# Fitting a nanobody to a Bifidobacterium helix-turn-helix protein

How can a binder grip a surface where lysines and arginines mingle with glycine, alanine and tyrosine? Charged groups are costly to pull out of water without a partner, while nonpolar groups reward a close fit. That is the problem posed by a helix and its nearby loops in our target, a helix-turn-helix domain-containing protein from Bifidobacterium.

Target sequence: MSTAVIGSEPYISDDDVVSRMPGMTKGNLAQLRYTGKGPKFYKPSPRVVLYKWSDVQAWIEGHAQMRTR

Starting nanobody: QVQLQESGGGLVQAGGSLRLSCAASGTTSNINAMGWYRQAPGKERELVAGINSDGATYYADSVKGRFTISRDNAKNTVYLQMNSLKPEDTAVYYCAVSDFYDMSEPDDVDYWGQGTQVTVSS

This is the structural model for those sequences.
Amino acid sequence: MSTAVIGSEPYISDDDVVSRMPGMTKGNLAQLRYTGKGPKFYKPSPRVVLYKWSDVQAWIEGHAQMRTR
Amino acid sequence: QVQLQESGGGLVQAGGSLRLSCAASGTTSNINAMGWYRQAPGKERELVAGINSDGATYYADSVKGRFTISRDNAKNTVYLQMNSLKPEDTAVYYCAVSDFYDMSEPDDVDYWGQGTQVTVSS
């Protein structure tokens, strides 16, 4: 059996998030960061923002809905 | 290099309005976020409002509903319409720009304006 080490999930940029999420823009994603209403993100230094795709997916699924009222 | 030219500050009575503007010139092709910070005496500089090149806006809770940010991308100019002004809005207002889409902290800012005083008397 493979004993491949599964390291931590790779970090992705806000560009990567936008490219994978229909309807999202970099500006709206930044607005979500400011309000605290978006996916978990990491800011290790000025002008750098990183995500894990799993956190983005969890955030999307946390908004699952069955009706629009 | 980016140069910022601010205007529109001044003295106003409580309940009044002011409109700030800030024009960016120079190497402006990478400006993504534009906005305003303010600093009252004895306090840290805080974000007031920001707007990204795709039109997304964000506001401090203390100004939401009273202030409106807008930008003219053709002129590289950002505006802050300040309505229903209160004495606690008294501060030096700084234009801020960045090639990053997030200006939630001062270290995200690439260029600062010189500051313009806004004074709201009771």

Numbering runs sequentially along each chain and follows no antibody scheme. Every structure and binding effect here comes from computation, not measurement.

## Mutant 1

Does the nanobody with Tyr58 to Met and Tyr101 to Trp bind the target less well than the starting design?

Result: No, it is predicted to bind better. The starting design has no reliable placement on the target. Now Met58, in the CDR2 loop, rests against target Gln31 and Tyr34, while Trp101, in CDR3, covers target Lys26 and Gly27. A broad indole plausibly suits the surface that glycine leaves open, but neither replacement is tested alone. Both are carried forward.

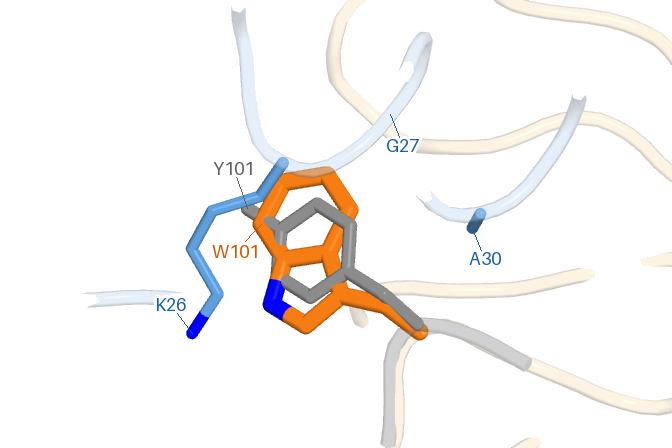
Tyr101 to Trp, with the old side chain gray, the new one orange, and target Lys26, Gly27 and Ala30 blue. The close-ups each come from a single predicted structure, whose polar contacts are dashed; only those that persist from model to model count as bonds in the text.

## Mutant 2

How would binding shift if the binder took on Trp101 to Tyr and Asp102 to Tyr?

Result: It is predicted to weaken. In CDR3, Trp101 covers target Lys26 and Gly27, and Asp102 forms a salt bridge with target Arg33. The mutant cannot be placed with confidence, perhaps because of the smaller ring, the lost charge or both.

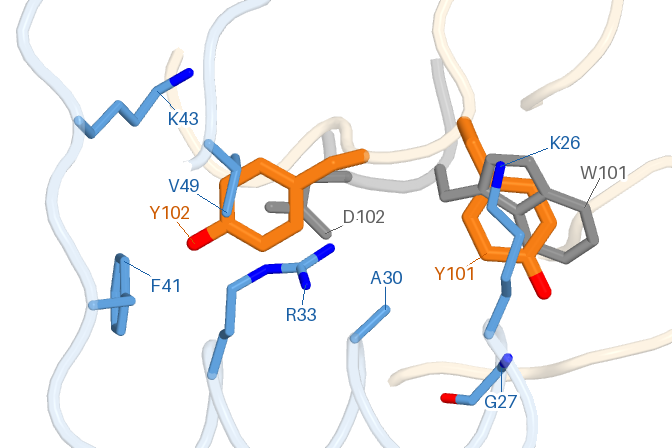
Trp101 to Tyr and Asp102 to Tyr near target Lys26, Gly27, Arg33 and Lys43.

## Mutant 3

Might Asp54 to Leu with Asp108 to Glu be expected to bind more poorly?

Result: Yes, far poorer binding is expected. Asp54 in CDR2 hydrogen-bonds to target Thr25 and the Gly27 backbone. Asp108 in CDR3 pairs with target Lys43 and hydrogen-bonds to the Arg47 backbone. No dependable complex emerges for the mutant. Leucine's side chain cannot hydrogen-bond and glutamate may overreach, so either could be responsible.

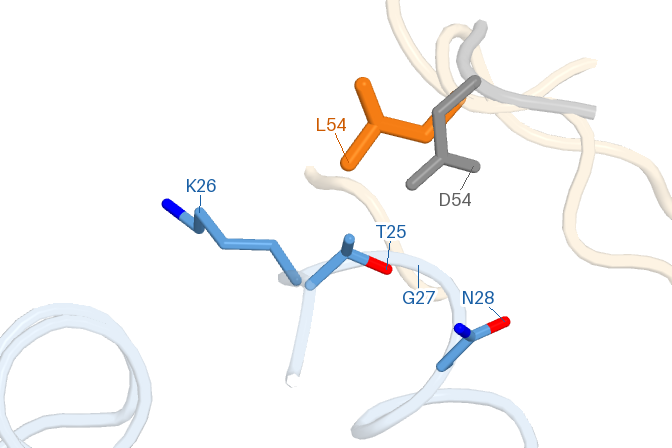
Asp54 to Leu, overlaid on the earlier pose, beside target Thr25 and Gly27.

## Mutant 4

Does Tyr59 to Met undermine what the best design so far does well?

Result: No, predicted binding roughly keeps pace. Both side chains at this CDR2 position leave it only grazing target Tyr34, which suggests the ring contributes little. Tyr59 stays.

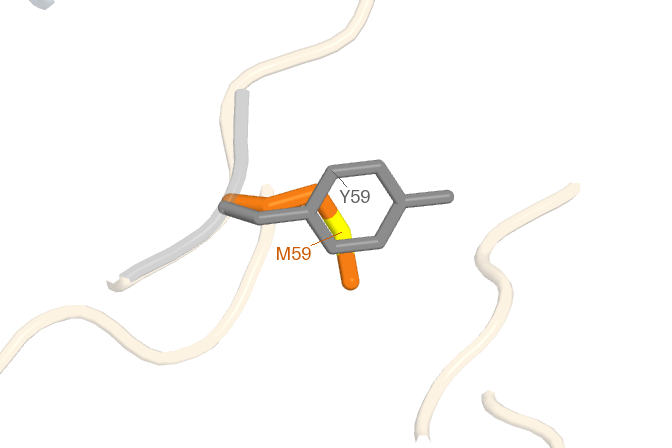
Tyr59 to Met, with no target residue near enough to draw.

## Mutant 5

Which bin suits Ala56 to Tyr with Asp102 to Leu: stronger binder, weaker binder or no change?

Result: A much weaker binder, by prediction. Ala56 in CDR2 sits against target Gly27, and Asp102 pairs with target Arg33. The mutant's position is uncertain. Tyrosine may crowd the helix, and leucine offers arginine no countercharge.

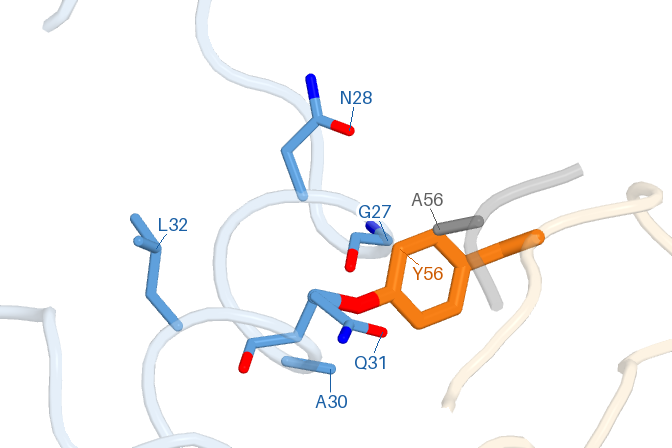
Ala56 to Tyr near target Gly27, Asn28 and Gln31.

## Mutant 6

Does the Ser104 to Pro mutant bind less well than the best design so far?

Result: Yes, far less well in the model. Ser104 in CDR3 lies against target Tyr34, and with proline no convincing bound arrangement appears. Proline restricts the backbone and removes an amide hydrogen, which this version of the loop may tolerate badly.

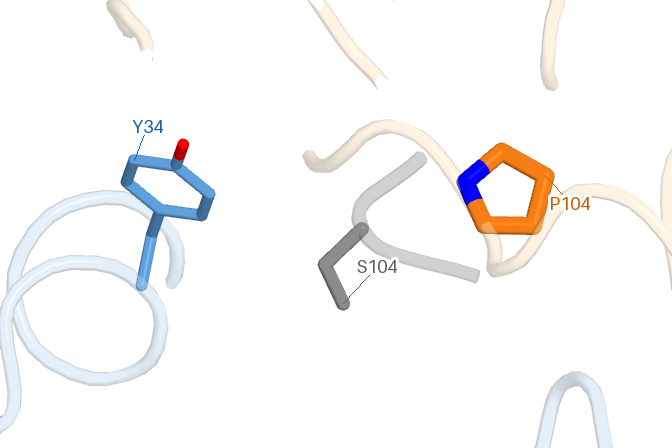
Ser104 to Pro, overlaid on the earlier pose, beside target Tyr34.

## Mutant 7

How would binding shift with Trp101 to Glu and Asp102 to Met?

Result: It is expected to weaken sharply. The binder gives up both its ring over target Lys26 and Gly27 and its salt bridge to target Arg33, and its placement becomes unreliable. A negative charge one position earlier apparently cannot compensate.

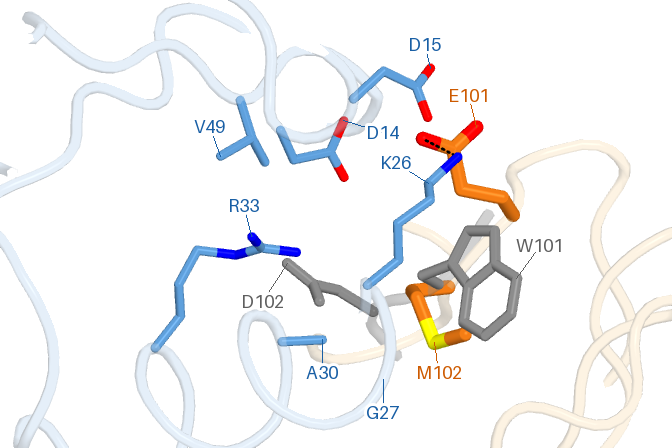
Trp101 to Glu and Asp102 to Met near target Lys26, Gly27 and Arg33.

## Mutant 8

Might Ser98 to Glu with Trp101 to Arg bind the target more poorly?

Result: Yes, much poorer binding is predicted. Ser98 in CDR3 hydrogen-bonds to target Arg47, and Trp101 lies on the target helix. The mutant yields no trustworthy contacts. Arginine may be repelled by target Lys26, though the bulkier glutamate could also contribute.

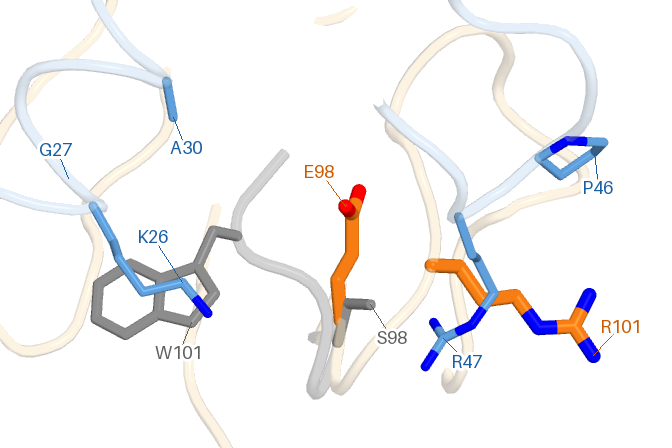
Ser98 to Glu and Trp101 to Arg, overlaid on the earlier pose, near target Lys26, Gly27 and Arg47.

## Mutant 9

Do Asp54 to Tyr and Asp110 to Gln undermine the best design so far?

Result: Yes, they severely undermine predicted binding. Asp54 hydrogen-bonds to target Thr25 and Gly27, while Asp110 in CDR3 forms a salt bridge with target Arg47. Both charges disappear, and the model finds no clear fit. Tyrosine may be too large for the aspartate's niche, but the two effects are not separated.

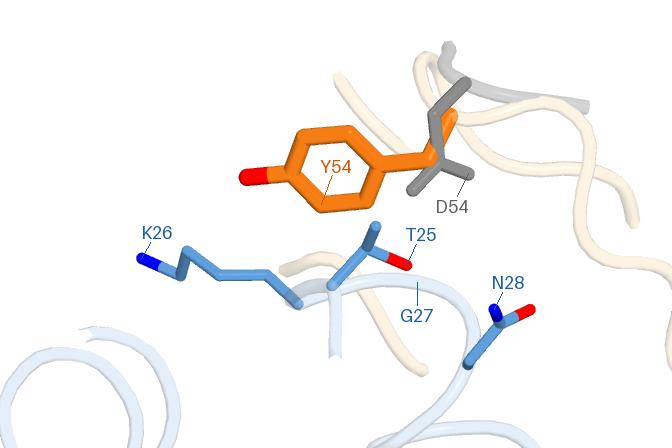
Asp54 to Tyr, overlaid on the earlier pose, beside target Thr25 and Gly27.

## Mutant 10

Where does Phe100 to Asp belong: stronger binder, weaker binder or no change?

Result: Weaker binder, as computed. Phe100 in CDR3 nestles against target Arg47, Val48 and Val49, whereas the aspartate mutant has no well-defined position. Despite the nearby arginine, holding a charge against two valines is probably costly.

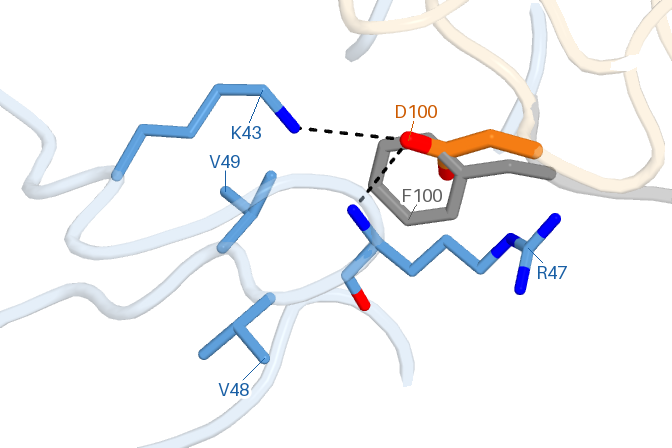
Phe100 to Asp near target Arg47, Val48 and Val49.

## Mutant 11

Does the Glu105 to Asp mutant bind less well than the best design so far?

Result: Yes, it is predicted to bind less well. Glu105 in CDR3 leans on target Lys43, and the mutant's contacts are uncertain. The charge is unchanged, so shorter reach or an altered loop shape may be the cause.

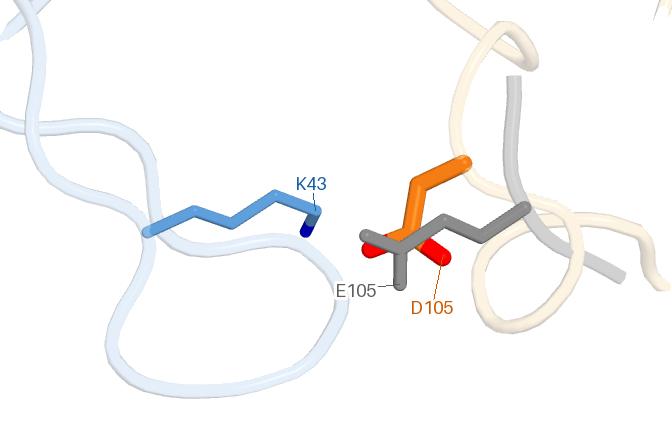
Glu105 to Asp beside target Lys43.

## Mutant 12

How would binding shift if the binder took on Phe100 to Leu and Glu105 to Asp?

Result: The prediction is that it weakens. The original residues contact target Arg47 through Val49 and Lys43, respectively, and the mutant docks unconvincingly. Since Glu105 to Asp is unfavorable alone, this says little about leucine.

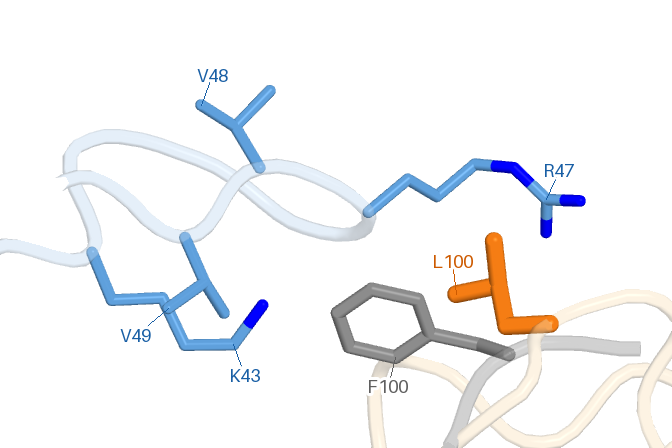
Phe100 to Leu near target Lys43, Arg47, Val48 and Val49.

## Mutant 13

Might the Asn52 to Thr mutant be expected to bind more poorly?

Result: No, it is predicted to bind far better. Both residues at this CDR2 position rest against target Gly27, so the contacts do not explain the gain. Threonine's compact, branched side chain might fit more snugly or steady the loop. The replacement is carried forward.

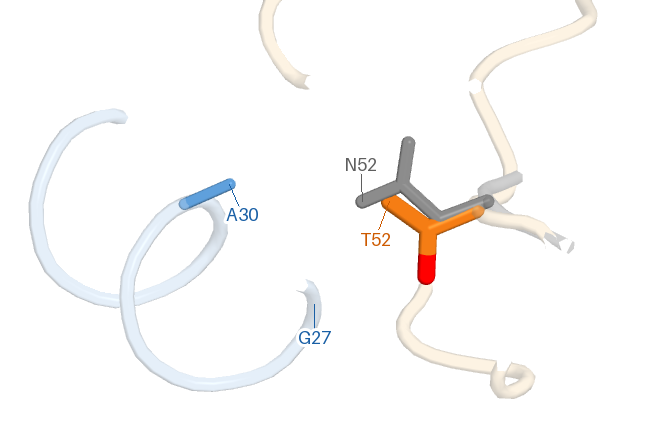
Asn52 to Thr beside target Gly27 and Ala30.

## Mutant 14

Do Ser98 to Thr and Asp110 to Gly undermine what the best design so far does well?

Result: No, modelled binding stays about level. A hydrogen bond and a salt bridge to target Arg47 both dwindle to glancing contacts. Such interactions may add little where water competes for them. Neither replacement is kept.

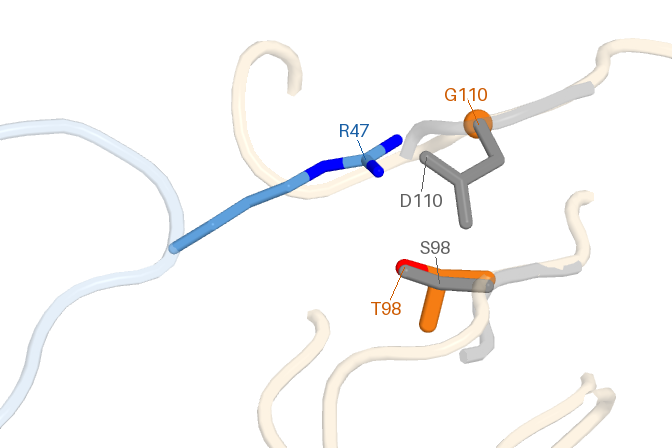
Ser98 to Thr and Asp110 to Gly beside target Arg47.

## Mutant 15

Is Asp54 to Ser with Thr57 to Ser a stronger binder, a weaker binder or no change?

Result: A far weaker binder, the model predicts. In CDR2, Asp54 hydrogen-bonds to target Thr25 and Gly27, and the Thr57 backbone bonds to target Gln31. The mutant lacks a credible placement. Serine could preserve a backbone bond, so suspicion falls more on position 54, without proof.

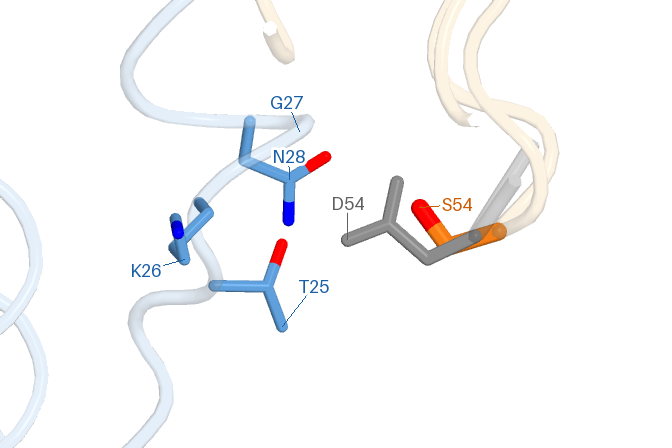
Asp54 to Ser near target Thr25, Gly27 and Asn28.

## Mutant 16

Does Phe100 to Ser with Ser104 to Pro bind less well than the best design so far?

Result: No, it is predicted to bind better. Where Phe100 lies against target Arg47 through Val49, Ser100 merely brushes target Pro46. Pro104 gives up serine's contact with target Tyr34 and finds no lasting partner.

Elsewhere, target Lys43 switches its salt bridge from binder Asp108 to Asp102, and Asp108 replaces binder Asp107 against target Pro46. Binder Asp54 loses its bond to target Thr25. These shifts suggest that CDR3 rearranges. Proline fares badly in mutant 6, so its effect seems to depend on Ser100, Thr52 or both. Both new replacements are carried forward.

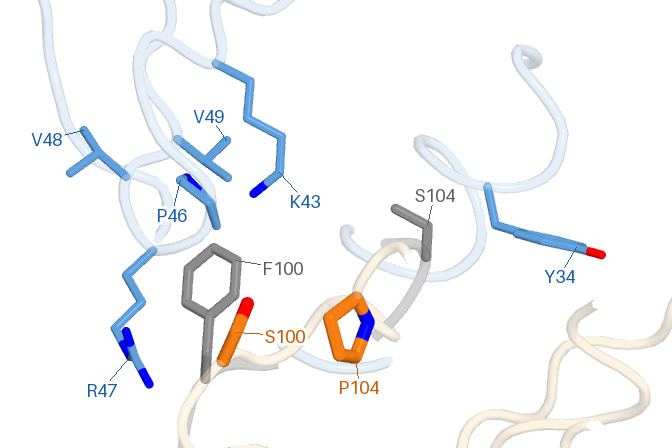
Phe100 to Ser and Ser104 to Pro with target Tyr34, Lys43, Pro46 and Arg47.

## Mutant 17

How would binding shift with Asp54 to Trp?

Result: It is predicted to weaken greatly. Asp54 still hydrogen-bonds to the backbone of target Gly27, while the tryptophan mutant cannot be reliably positioned. Backbone amides near the start of a helix welcome a small, negative acceptor, which may explain why every mutant lacking this aspartate fares badly.

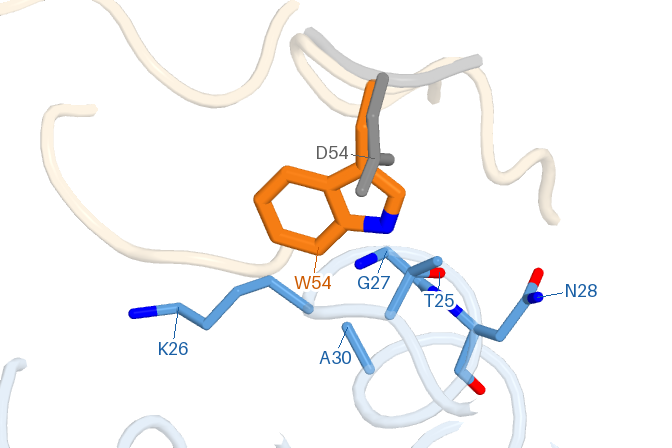
Asp54 to Trp, overlaid on the earlier pose, near target Thr25, Lys26 and Gly27.

## Mutant 18

Might the Ala56 to Glu mutant bind more poorly?

Result: Yes, far poorer binding is expected. Alanine fits against target Gly27, and glutamate leaves the complex ill-defined. Together with the tyrosine of mutant 5, this suggests there is little room here.

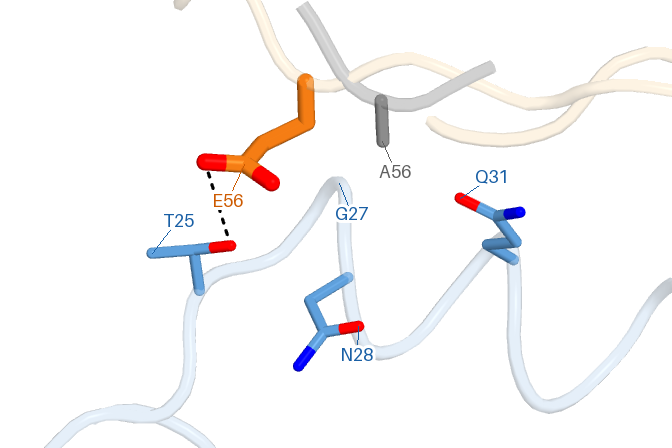
Ala56 to Glu near target Gly27, Asn28 and Gln31.

## What this target wants from a binder

The best design overall is mutant 16, carrying Asn52 to Thr, Tyr58 to Met, Phe100 to Ser, Tyr101 to Trp and Ser104 to Pro. It is predicted to bind far better than the start, with moderate confidence in its interface.

Final sequence: QVQLQESGGGLVQAGGSLRLSCAASGTTSNINAMGWYRQAPGKERELVAGITSDGATMYADSVKGRFTISRDNAKNTVYLQMNSLKPEDTAVYYCAVSDSWDMPEPDDVDYWGQGTQVTVSS

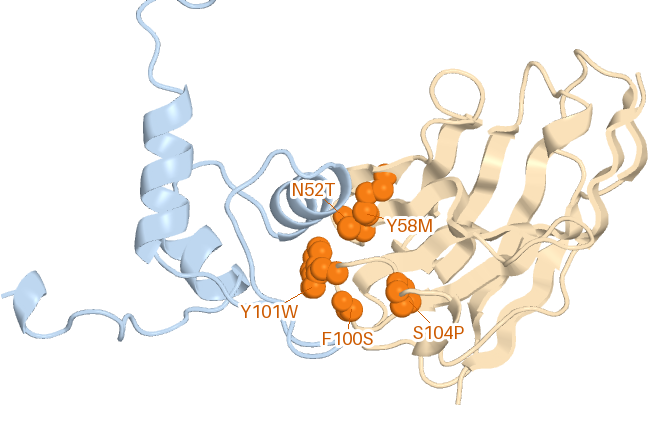
The final complex, with the target pale blue, the binder pale orange and the replaced side chains as orange spheres.

The predictions favor a close fit around target Gly27: compact Thr52 and Ala56, Asp54 to accept a backbone hydrogen bond, and the broad ring of Trp101, although that position never changes alone. Farther along the helix, binder Met58 and framework Leu47 offer nonpolar surface to target Tyr34. The backbones of binder Thr57 and Tyr59 hydrogen-bond to target Gln31 and Tyr34, respectively.

The favored design meets the target's positive charges with an acidic CDR3. Asp102 bridges target Arg33 and Lys43, while Asp99 and the apparently dispensable Asp110 pair with target Arg47. Binder Asp108 rests on target Pro46.

On the binder, the predictions argue against replacing Asp54, enlarging Ala56, shortening Glu105, putting aspartate at position 100 or giving up the Trp101 and Asp102 pair. They favor Pro104 only in the company of Ser100 and Thr52, so a loop replacement is best judged in the sequence that will carry it.